Target, the histidine triad (HIT) protein of Opitutus terrae: MRMDHDSPRSHPPRAARSAEPVRSLRSRDARHIRLAAPNSFELFASFRVIRGQIPSAMAKTLFQKIIDREIPAKIEYEDDQCVVLHDIEPQAPVHLLIVPKKPIPRVAEAAAADEPLLGHLLTVAGTVAKKLNLAHGFRLVINNGPHACESVPHLHVHMLAQRQMTWPPG

Starting design, a 69-residue minibinder: MRRRLREFRRYIDELREIGSPEAREYLRQLGRYLEAALEEAERSGDPDDEELARDLRMYIREYRRVMRQ

A model of the two together, with the target as the first chain:
């Protein structure tokens, strides 16, 4: 066995990477947090009103309008407790929203009595994954609060599939 | 005209009657939703999405009527 002796692993030049990409890649100003325009669902949620002062036309979220069949939507799955919608600004080839019919604003405000419903949302994700033959897996995301990019104040579980996800999240 | 479409017409007329900055933004975002949903339905090729696309076109027509006023 005779080796050719490029024994030295050539070090890539280390320093040429003097770019400080952390600053440029990581937004430190509020602007980068807002570079992605909020989607249509997020803007519907931004109206905050005092009880008794909400005009009736603004009392329902878009999710509630869709659940009530007042606005057309593609519905992937529905039962007595929830509906599964397609996100109109998909972040993956499969991007679904699992939405409880009960208008819980966010997971942090769910009560103990909501535990069977919350568990049901997770099992529906499994059911839909089998229906769509998502053999390579999926990721579920629940956004709660501003730093998590909560959009509509109506609990919904994002289901993302059919692409490679990254780790860490976020 | 279907009953749902008449109810939608009253809904967007009410939003326009309110006329506040918030209601106008609500109307604008509704239009963005309708257009994006139609674009996706037309792309899919699924026969069920063809009926959805027809419904969305009727809703978009009513939306545009209000926005022209």
């Amino acid at each position: 066995m005779r080796m050719d002796h490029d024994s030295p692993r050539s070090h890539p030049p280390r320093a040429a990477r003097s770019a400080e990409p952390v600053r440029s890649l990581r937004s430190r100003d509020a602007r980068h947090i807002r570079l992605a325009a909020p989607n249509s669902f997020e803007l519907f949620a931004s109206f905050r009103v005092i009880r008794g002062q909400i005009p009736s036309a603004m009392a329902k979220t878009l999710f509630q309008k869709i659940i009530d069949r007042e606005i057309p939507a593609k519905i992937e799955y529905e039962d007595d407790q929830c509906v599964v919608l397609h996100d109109i600004e998909p972040q993956a080839p499969v991007h679904l929203l699992i939405v409880p019919k009960k208008p819980i604003p966010r997971v942090a405000e769910a009560a103990a009595a909501d535990e069977p419903l919350l568990g049901h949302l997770l099992t529906v994700a499994g059911t839909v994954a089998k229906k769509l033959n998502l053999a390579h897996g999926f990721r579920l995301v629940i956004n709660n609060g501003p730093h998590a990019c909560e959009s509509v104040p109506h609990l919904h579980v994002h289901m993302l599939a059919q692409r490679q996800m990254t780790w860490p999240p976020g | 005209m279907r009953r749902r479409l008449r109810e939608f017409r009253r809904y967007i007329d009410e939003l326009r009657e309110i006329g506040s900055p918030e209601a106008r933004e609500y109307l604008r975002q509704l239009g963005r939703y309708l257009e994006a949903a139609l674009e996706e339905a037309e792309r899919s090729g699924d026969p069920d999405d063809e009926e959805l696309a027809r419904d969305l076109r009727m809703y978009i027509r009513e939306y545009r009527r209000v926005m022209r006023q």

The site centered on the target's I71, P72, K74 and I88, which faced binder helices 2 and 3. Helix 1 lay near target P55, A57, M58 and K65, and helix 2 also reached target L43, F44 and F47. All structures and binding outcomes here were predictions, with no measurements behind them.

Round 1 combined R4Y, E22R and R32V. Binder R4 had grazed target R69, E22 had rested on target F47, and R32 had formed a salt bridge with target E89. Taken together, the substitutions appeared to disfavor predicted binding strongly. No reliable complex emerged, leaving the cause unresolved, and the starting design remained the incumbent.

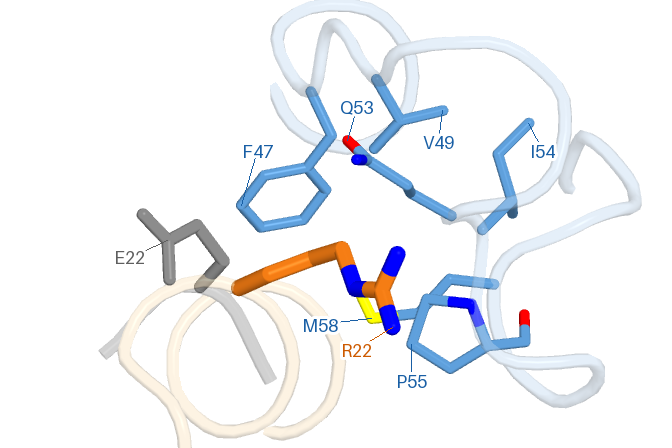
E22R overlaid on the incumbent's pose near target F47 and M58, with the old side chain gray, the new one orange and target residues blue. These views use one predicted model apiece and draw its polar contacts as dashes; a bond that most other predictions lack is treated as absent in the text.

Round 2 introduced E25S, Y26A and Y33F. Binder E25 had brushed target L43, and Y26 had met target F44 and F47 while hydrogen-bonding to the K60 backbone. Y33 had lain against target L62, I71 and I88, with a hydrogen bond to the P72 backbone. What the set produced was much weaker predicted binding, and it was dropped. Placement became uncertain, possibly because both tyrosine hydroxyls were gone.

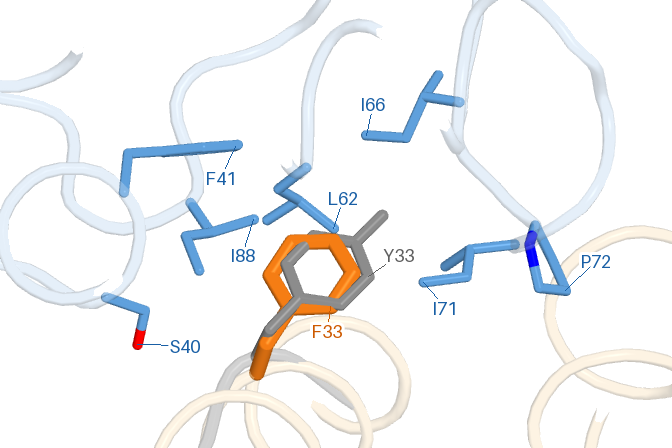
Y33F overlaid near target I71, P72 and I88.

Round 3 made L15F, I18Y and D46Q. Binder L15 had touched target A57 and M58, I18 had touched P55, and loop residue D46 had skimmed K74. So edited, the binder was expected to bind far less strongly and was discarded. F15 kept only target M58, Y18 met P55 and M58, and Q46 had no lasting partner. The two rings may have crowded this patch, though neither was tested alone.

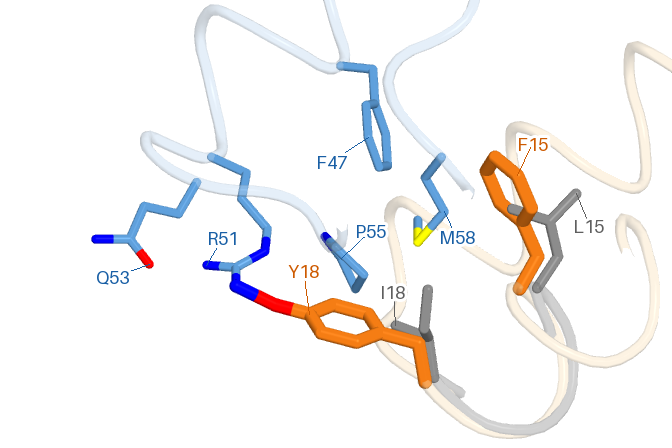
L15F and I18Y beside target P55 and M58.

Round 4 tested A37R, at a helix 2 position without a steady target contact. With A37R in place, predicted binding fell sharply, and the alanine was retained. The binder could not be placed reliably; a long, charged side chain may have been hard to accommodate there.

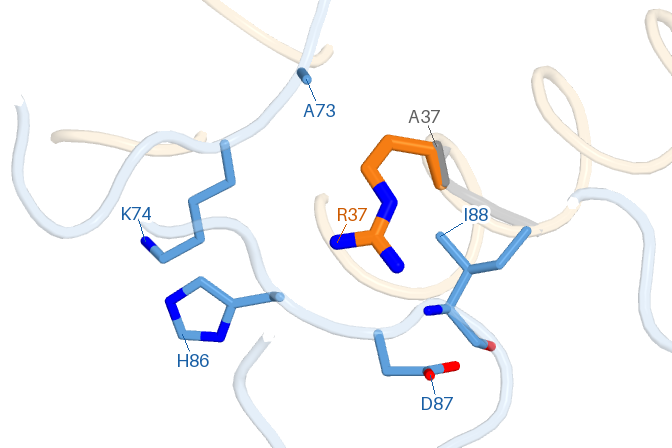
A37R overlaid near target A73, K74 and I88.

Round 5 tested Q29E, where the binder's glutamine had leaned on target L43 and F44. Q29E was computed to be highly unfavorable for binding and was rejected. No dependable pose was found. Because the two side chains are similar in size, the likely cost was putting a charge against nonpolar surface.

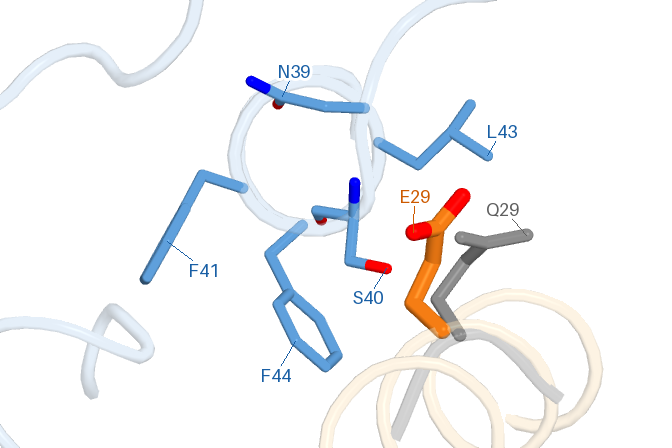
Q29E overlaid near target L43 and F44.

Round 6 tested Y59W in helix 3, where the tyrosine had lain on target P72. The change seemed to hurt predicted binding badly and was not kept. The arrangement of the complex became doubtful. Aromatic rings stack well on proline, but the indole may have been too large.

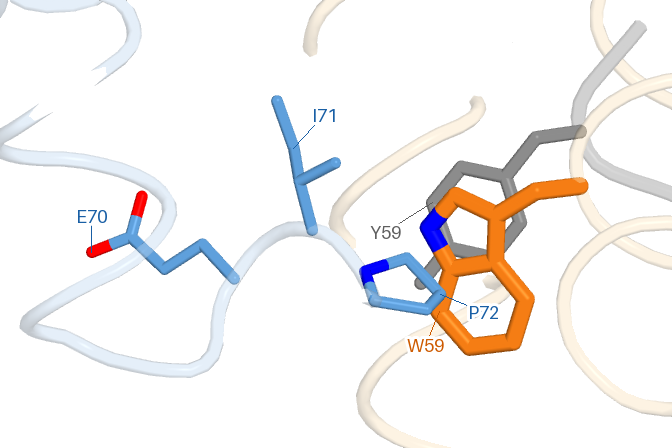
Y59W beside target E70, I71 and P72.

Round 7 replaced the same P72-facing binder tyrosine through Y59H. Taken on its own, this appeared to disfavor predicted binding, and Y59 stayed. Histidine still reached target P72, but its smaller, more polar ring probably covered the proline less well.

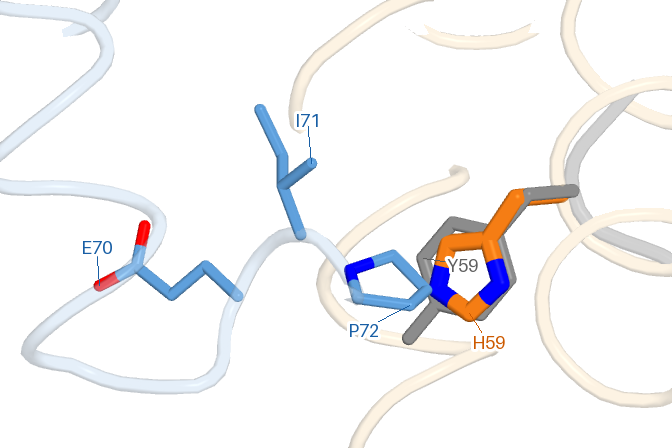
Y59H beside target E70, I71 and P72.

Round 8 combined E22F, E25Y and D55S. The three binder carboxylates had, respectively, touched target F47, brushed L43 and contacted P72. The result was far weaker modelled binding, and the incumbent stood. Without a trustworthy pose, the loss could not be traced to particular contacts.

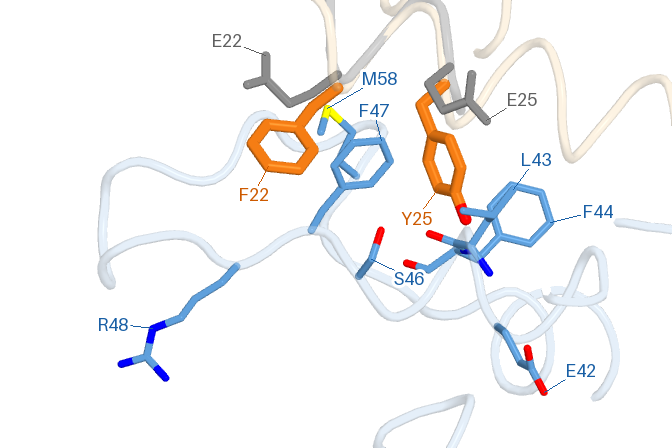
E22F and E25Y overlaid near target L43, F44 and F47.

Round 9 made Y11L, Q29E and L30I. Binder Y11 had met target A57 and K65, Q29 had met L43 and F44, and L30 had grazed F44 and I71. This variant was predicted to bind much less strongly and was set aside. In a shifted pose, L11 kept both target partners, E29 moved to L62 and I30 met I71. The binder's R32 salt bridge and D55 contact disappeared. Given round 5, Q29E was a plausible contributor.

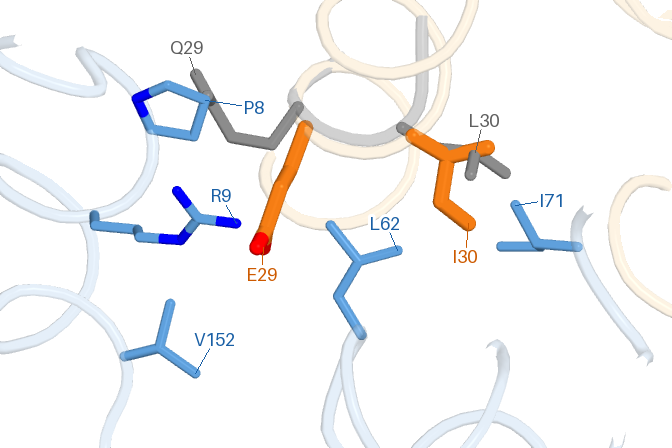
Q29E and L30I near target L62 and I71.

Round 10 tested L15I, at the binder leucine facing target A57 and M58. With isoleucine there, computed binding fell, so leucine was kept. I15 held no stable contact, although the binder moved to bring F8 onto target I71 and Y59 onto target E70. Branching nearer the backbone may have cost leucine's reach.

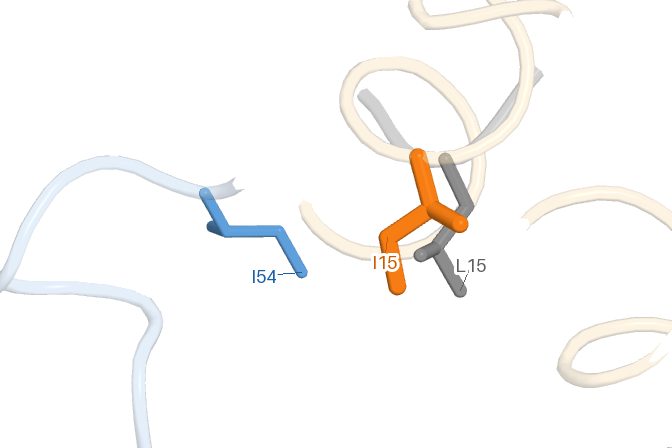
L15I with target I54.

Round 11 introduced E22V, A23I and A37M in helix 2. E22 had contacted target F47, A23 had skimmed target M58, and A37 had lacked a regular partner. The combination was strongly unfavorable for predicted binding and was abandoned. V22 grazed target S46, I23 met I50, and M37 met P72 and A73. However, the binder shifted: E14 left target A57, and Y33 lost both target I71 and its hydrogen bond to P72. Added bulk may have displaced Y33.

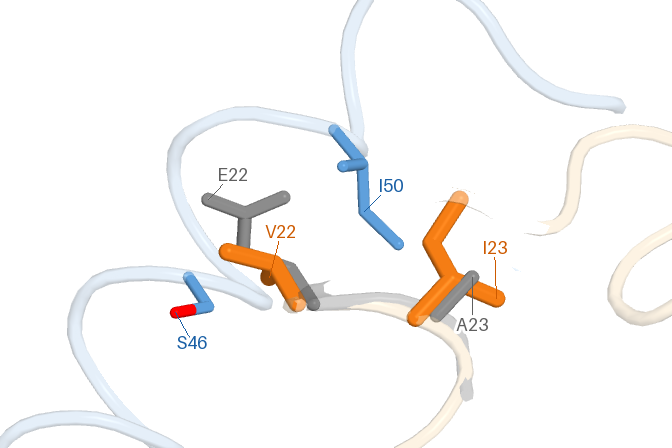
E22V and A23I near target S46 and I50.

Round 12 tested Y26E, replacing the binder tyrosine that had engaged target F44, F47 and the K60 backbone. The change seemed to help predicted binding greatly, and the variant became the incumbent. E26 formed a salt bridge with target K65, and the binder settled differently. Its F8 gained target I71, while Y11 gained target P55 and a hydrogen bond to the M58 backbone. Binder E14 and L15 left target A57, and the R32 bridge to target E89 was lost. The new charge pair probably favored a pose that seated helix 1 better.

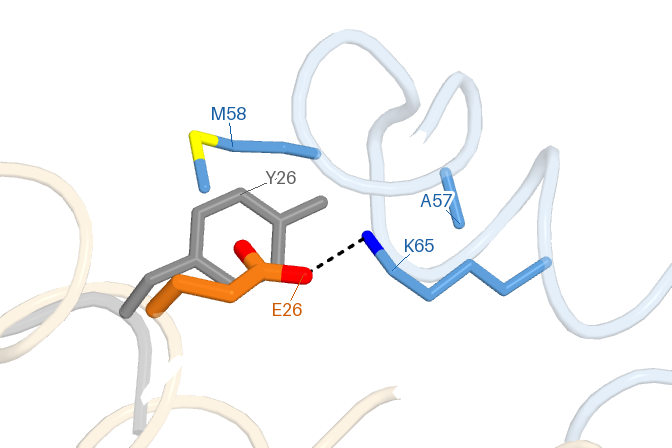
Y26E with target A57, M58 and K65.

Round 13 added E7R, E25R and E40L. In the incumbent, E7 and E25 had no persistent target contacts, while E40 touched target P90. Together, the substitutions appeared to favor predicted binding, and all were carried forward. Both arginines remained unengaged, whereas L40 covered target I88 and P90. The pose also moved, bringing binder R4 near the like-charged target R69 and ending Y11's packing against target M58. Leucine's nonpolar fit was a plausible source of the gain, but it was not separated from the other charge changes.

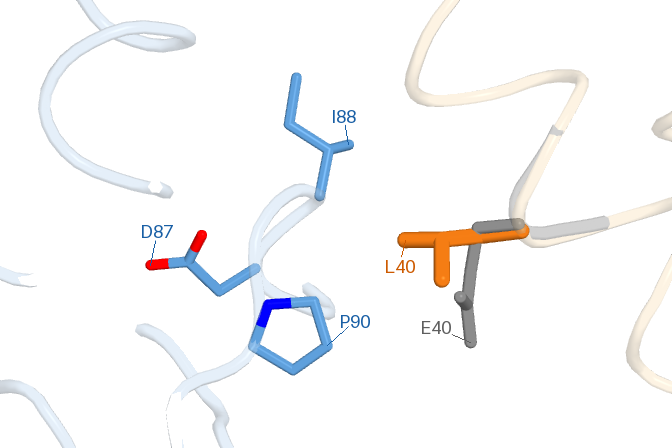
E40L near target D87, I88 and P90.

Round 14 combined Y11L, L30I and A36R. Binder Y11 had contacted target P55, A57 and K65 and hydrogen-bonded to the A57 and M58 backbones. L30 had brushed target L62, K65 and I71, and A36 had rested on I88. What these produced was weaker predicted binding, and they were not adopted. L11 lost target P55 and both hydrogen bonds, I30 met I71, and R36 added a hydrogen bond to the I88 backbone. After a shift, binder R7 bonded to target D68 and E70 but approached the like-charged K60, while binder E26, Q29 and D55 each lost a packing contact. The new polar bonds apparently did not offset these losses.

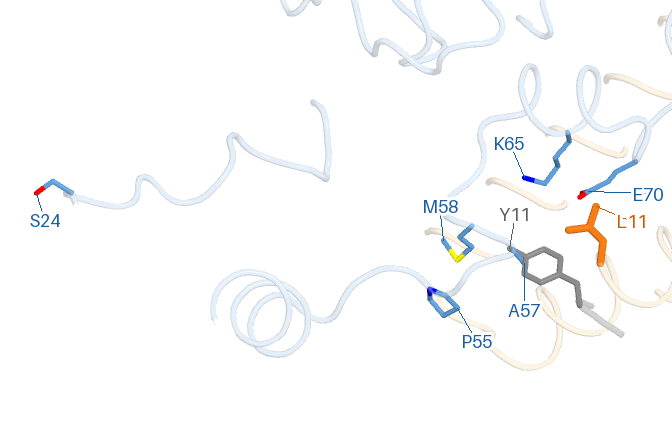
Y11L near target P55, A57, M58 and K65.

Round 15 tested Y33H. The binder's tyrosine had nestled among target I66, I71 and I88 and hydrogen-bonded to the P72 backbone. With this substitution the binder was expected to bind far less strongly, so Y33 was retained. No convincing pose remained. Histidine was probably too short and polar to serve both roles, and the phenylalanine in round 2 had likewise lacked the hydroxyl.

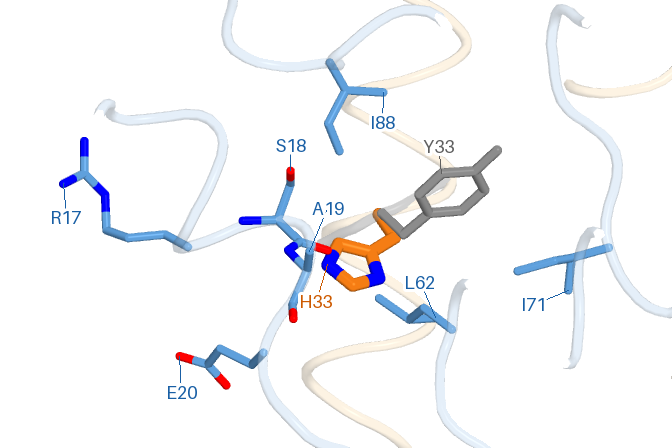
Y33H overlaid near target L62, I71 and I88.

Round 16 made R4S, E26S and Q29E. Binder R4 had lain against target R69, E26 had touched M58 and paired with K65, and Q29 had met L62. With all three in place, modelled binding dropped steeply, and the incumbent held. Each new residue only glanced off the target, and binder Y11 left target P55 as the pose moved. Losing the K65 bridge and charging position 29 probably outweighed any relief of repulsion from R69.

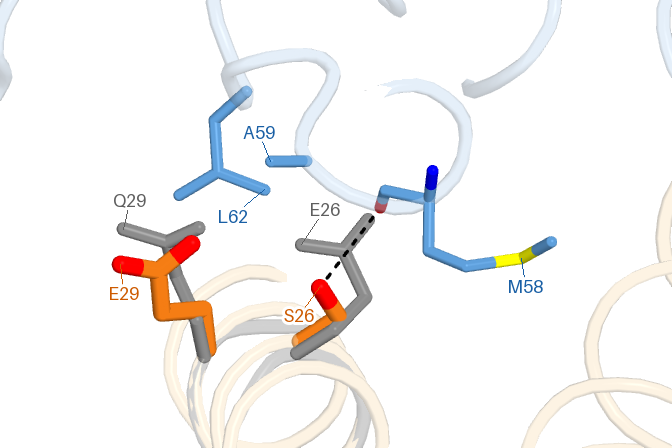
E26S and Q29E near target M58 and L62.

Round 17 tested A36R alone, at the binder alanine touching target I88. A36R was predicted to be roughly neutral for binding, and the incumbent was unchanged. R36 kept target I88 and reached E89, and a shift restored Y11's packing against target M58, without evident benefit. This suggested that the loss in round 14 owed more to Y11L or L30I.

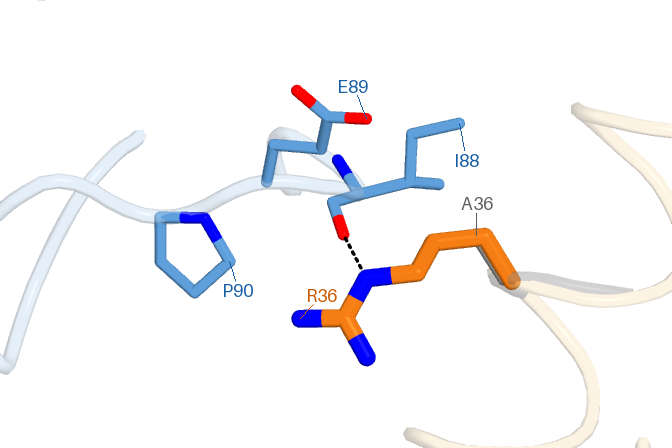
A36R beside target I88, E89 and P90.

The best design came from round 13 and carried E7R, E25R, Y26E and E40L. Its interface was modelled with confidence, and its predicted binding was far better than that of the start.

Final design: MRRRLRRFRRYIDELREIGSPEARRELRQLGRYLEAALELAERSGDPDDEELARDLRMYIREYRRVMRQ

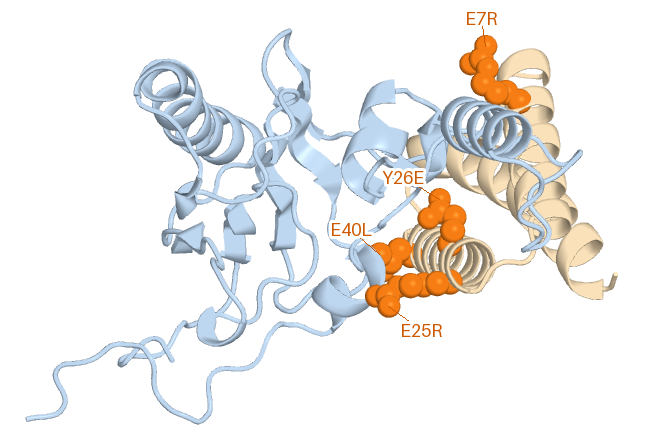
The final complex, with the target pale blue, the binder pale orange and side chains differing from the start as orange spheres.

For this target, the predictions favored glutamate at binder position 26 to pair with target K65, and tyrosine at 33 to fill the space among target I66, I71 and I88 while bonding to the P72 backbone. They also favored tyrosine at 59 against target P72, leucine at 15 against M58 and an uncharged glutamine at 29 beside L62. Tyrosine at 11, bonding to the target backbone, and leucine at 40, covering target I88 and P90, were supported only by grouped substitutions. Binder F8, L52 and L56 supplied further nonpolar contact and D49 paired with target K74, though none was varied. Position 36 tolerated arginine. The predictions argued against negative charge at 29, bulk at 37, isoleucine at 15, histidine at 33 or 59, and tryptophan at 59.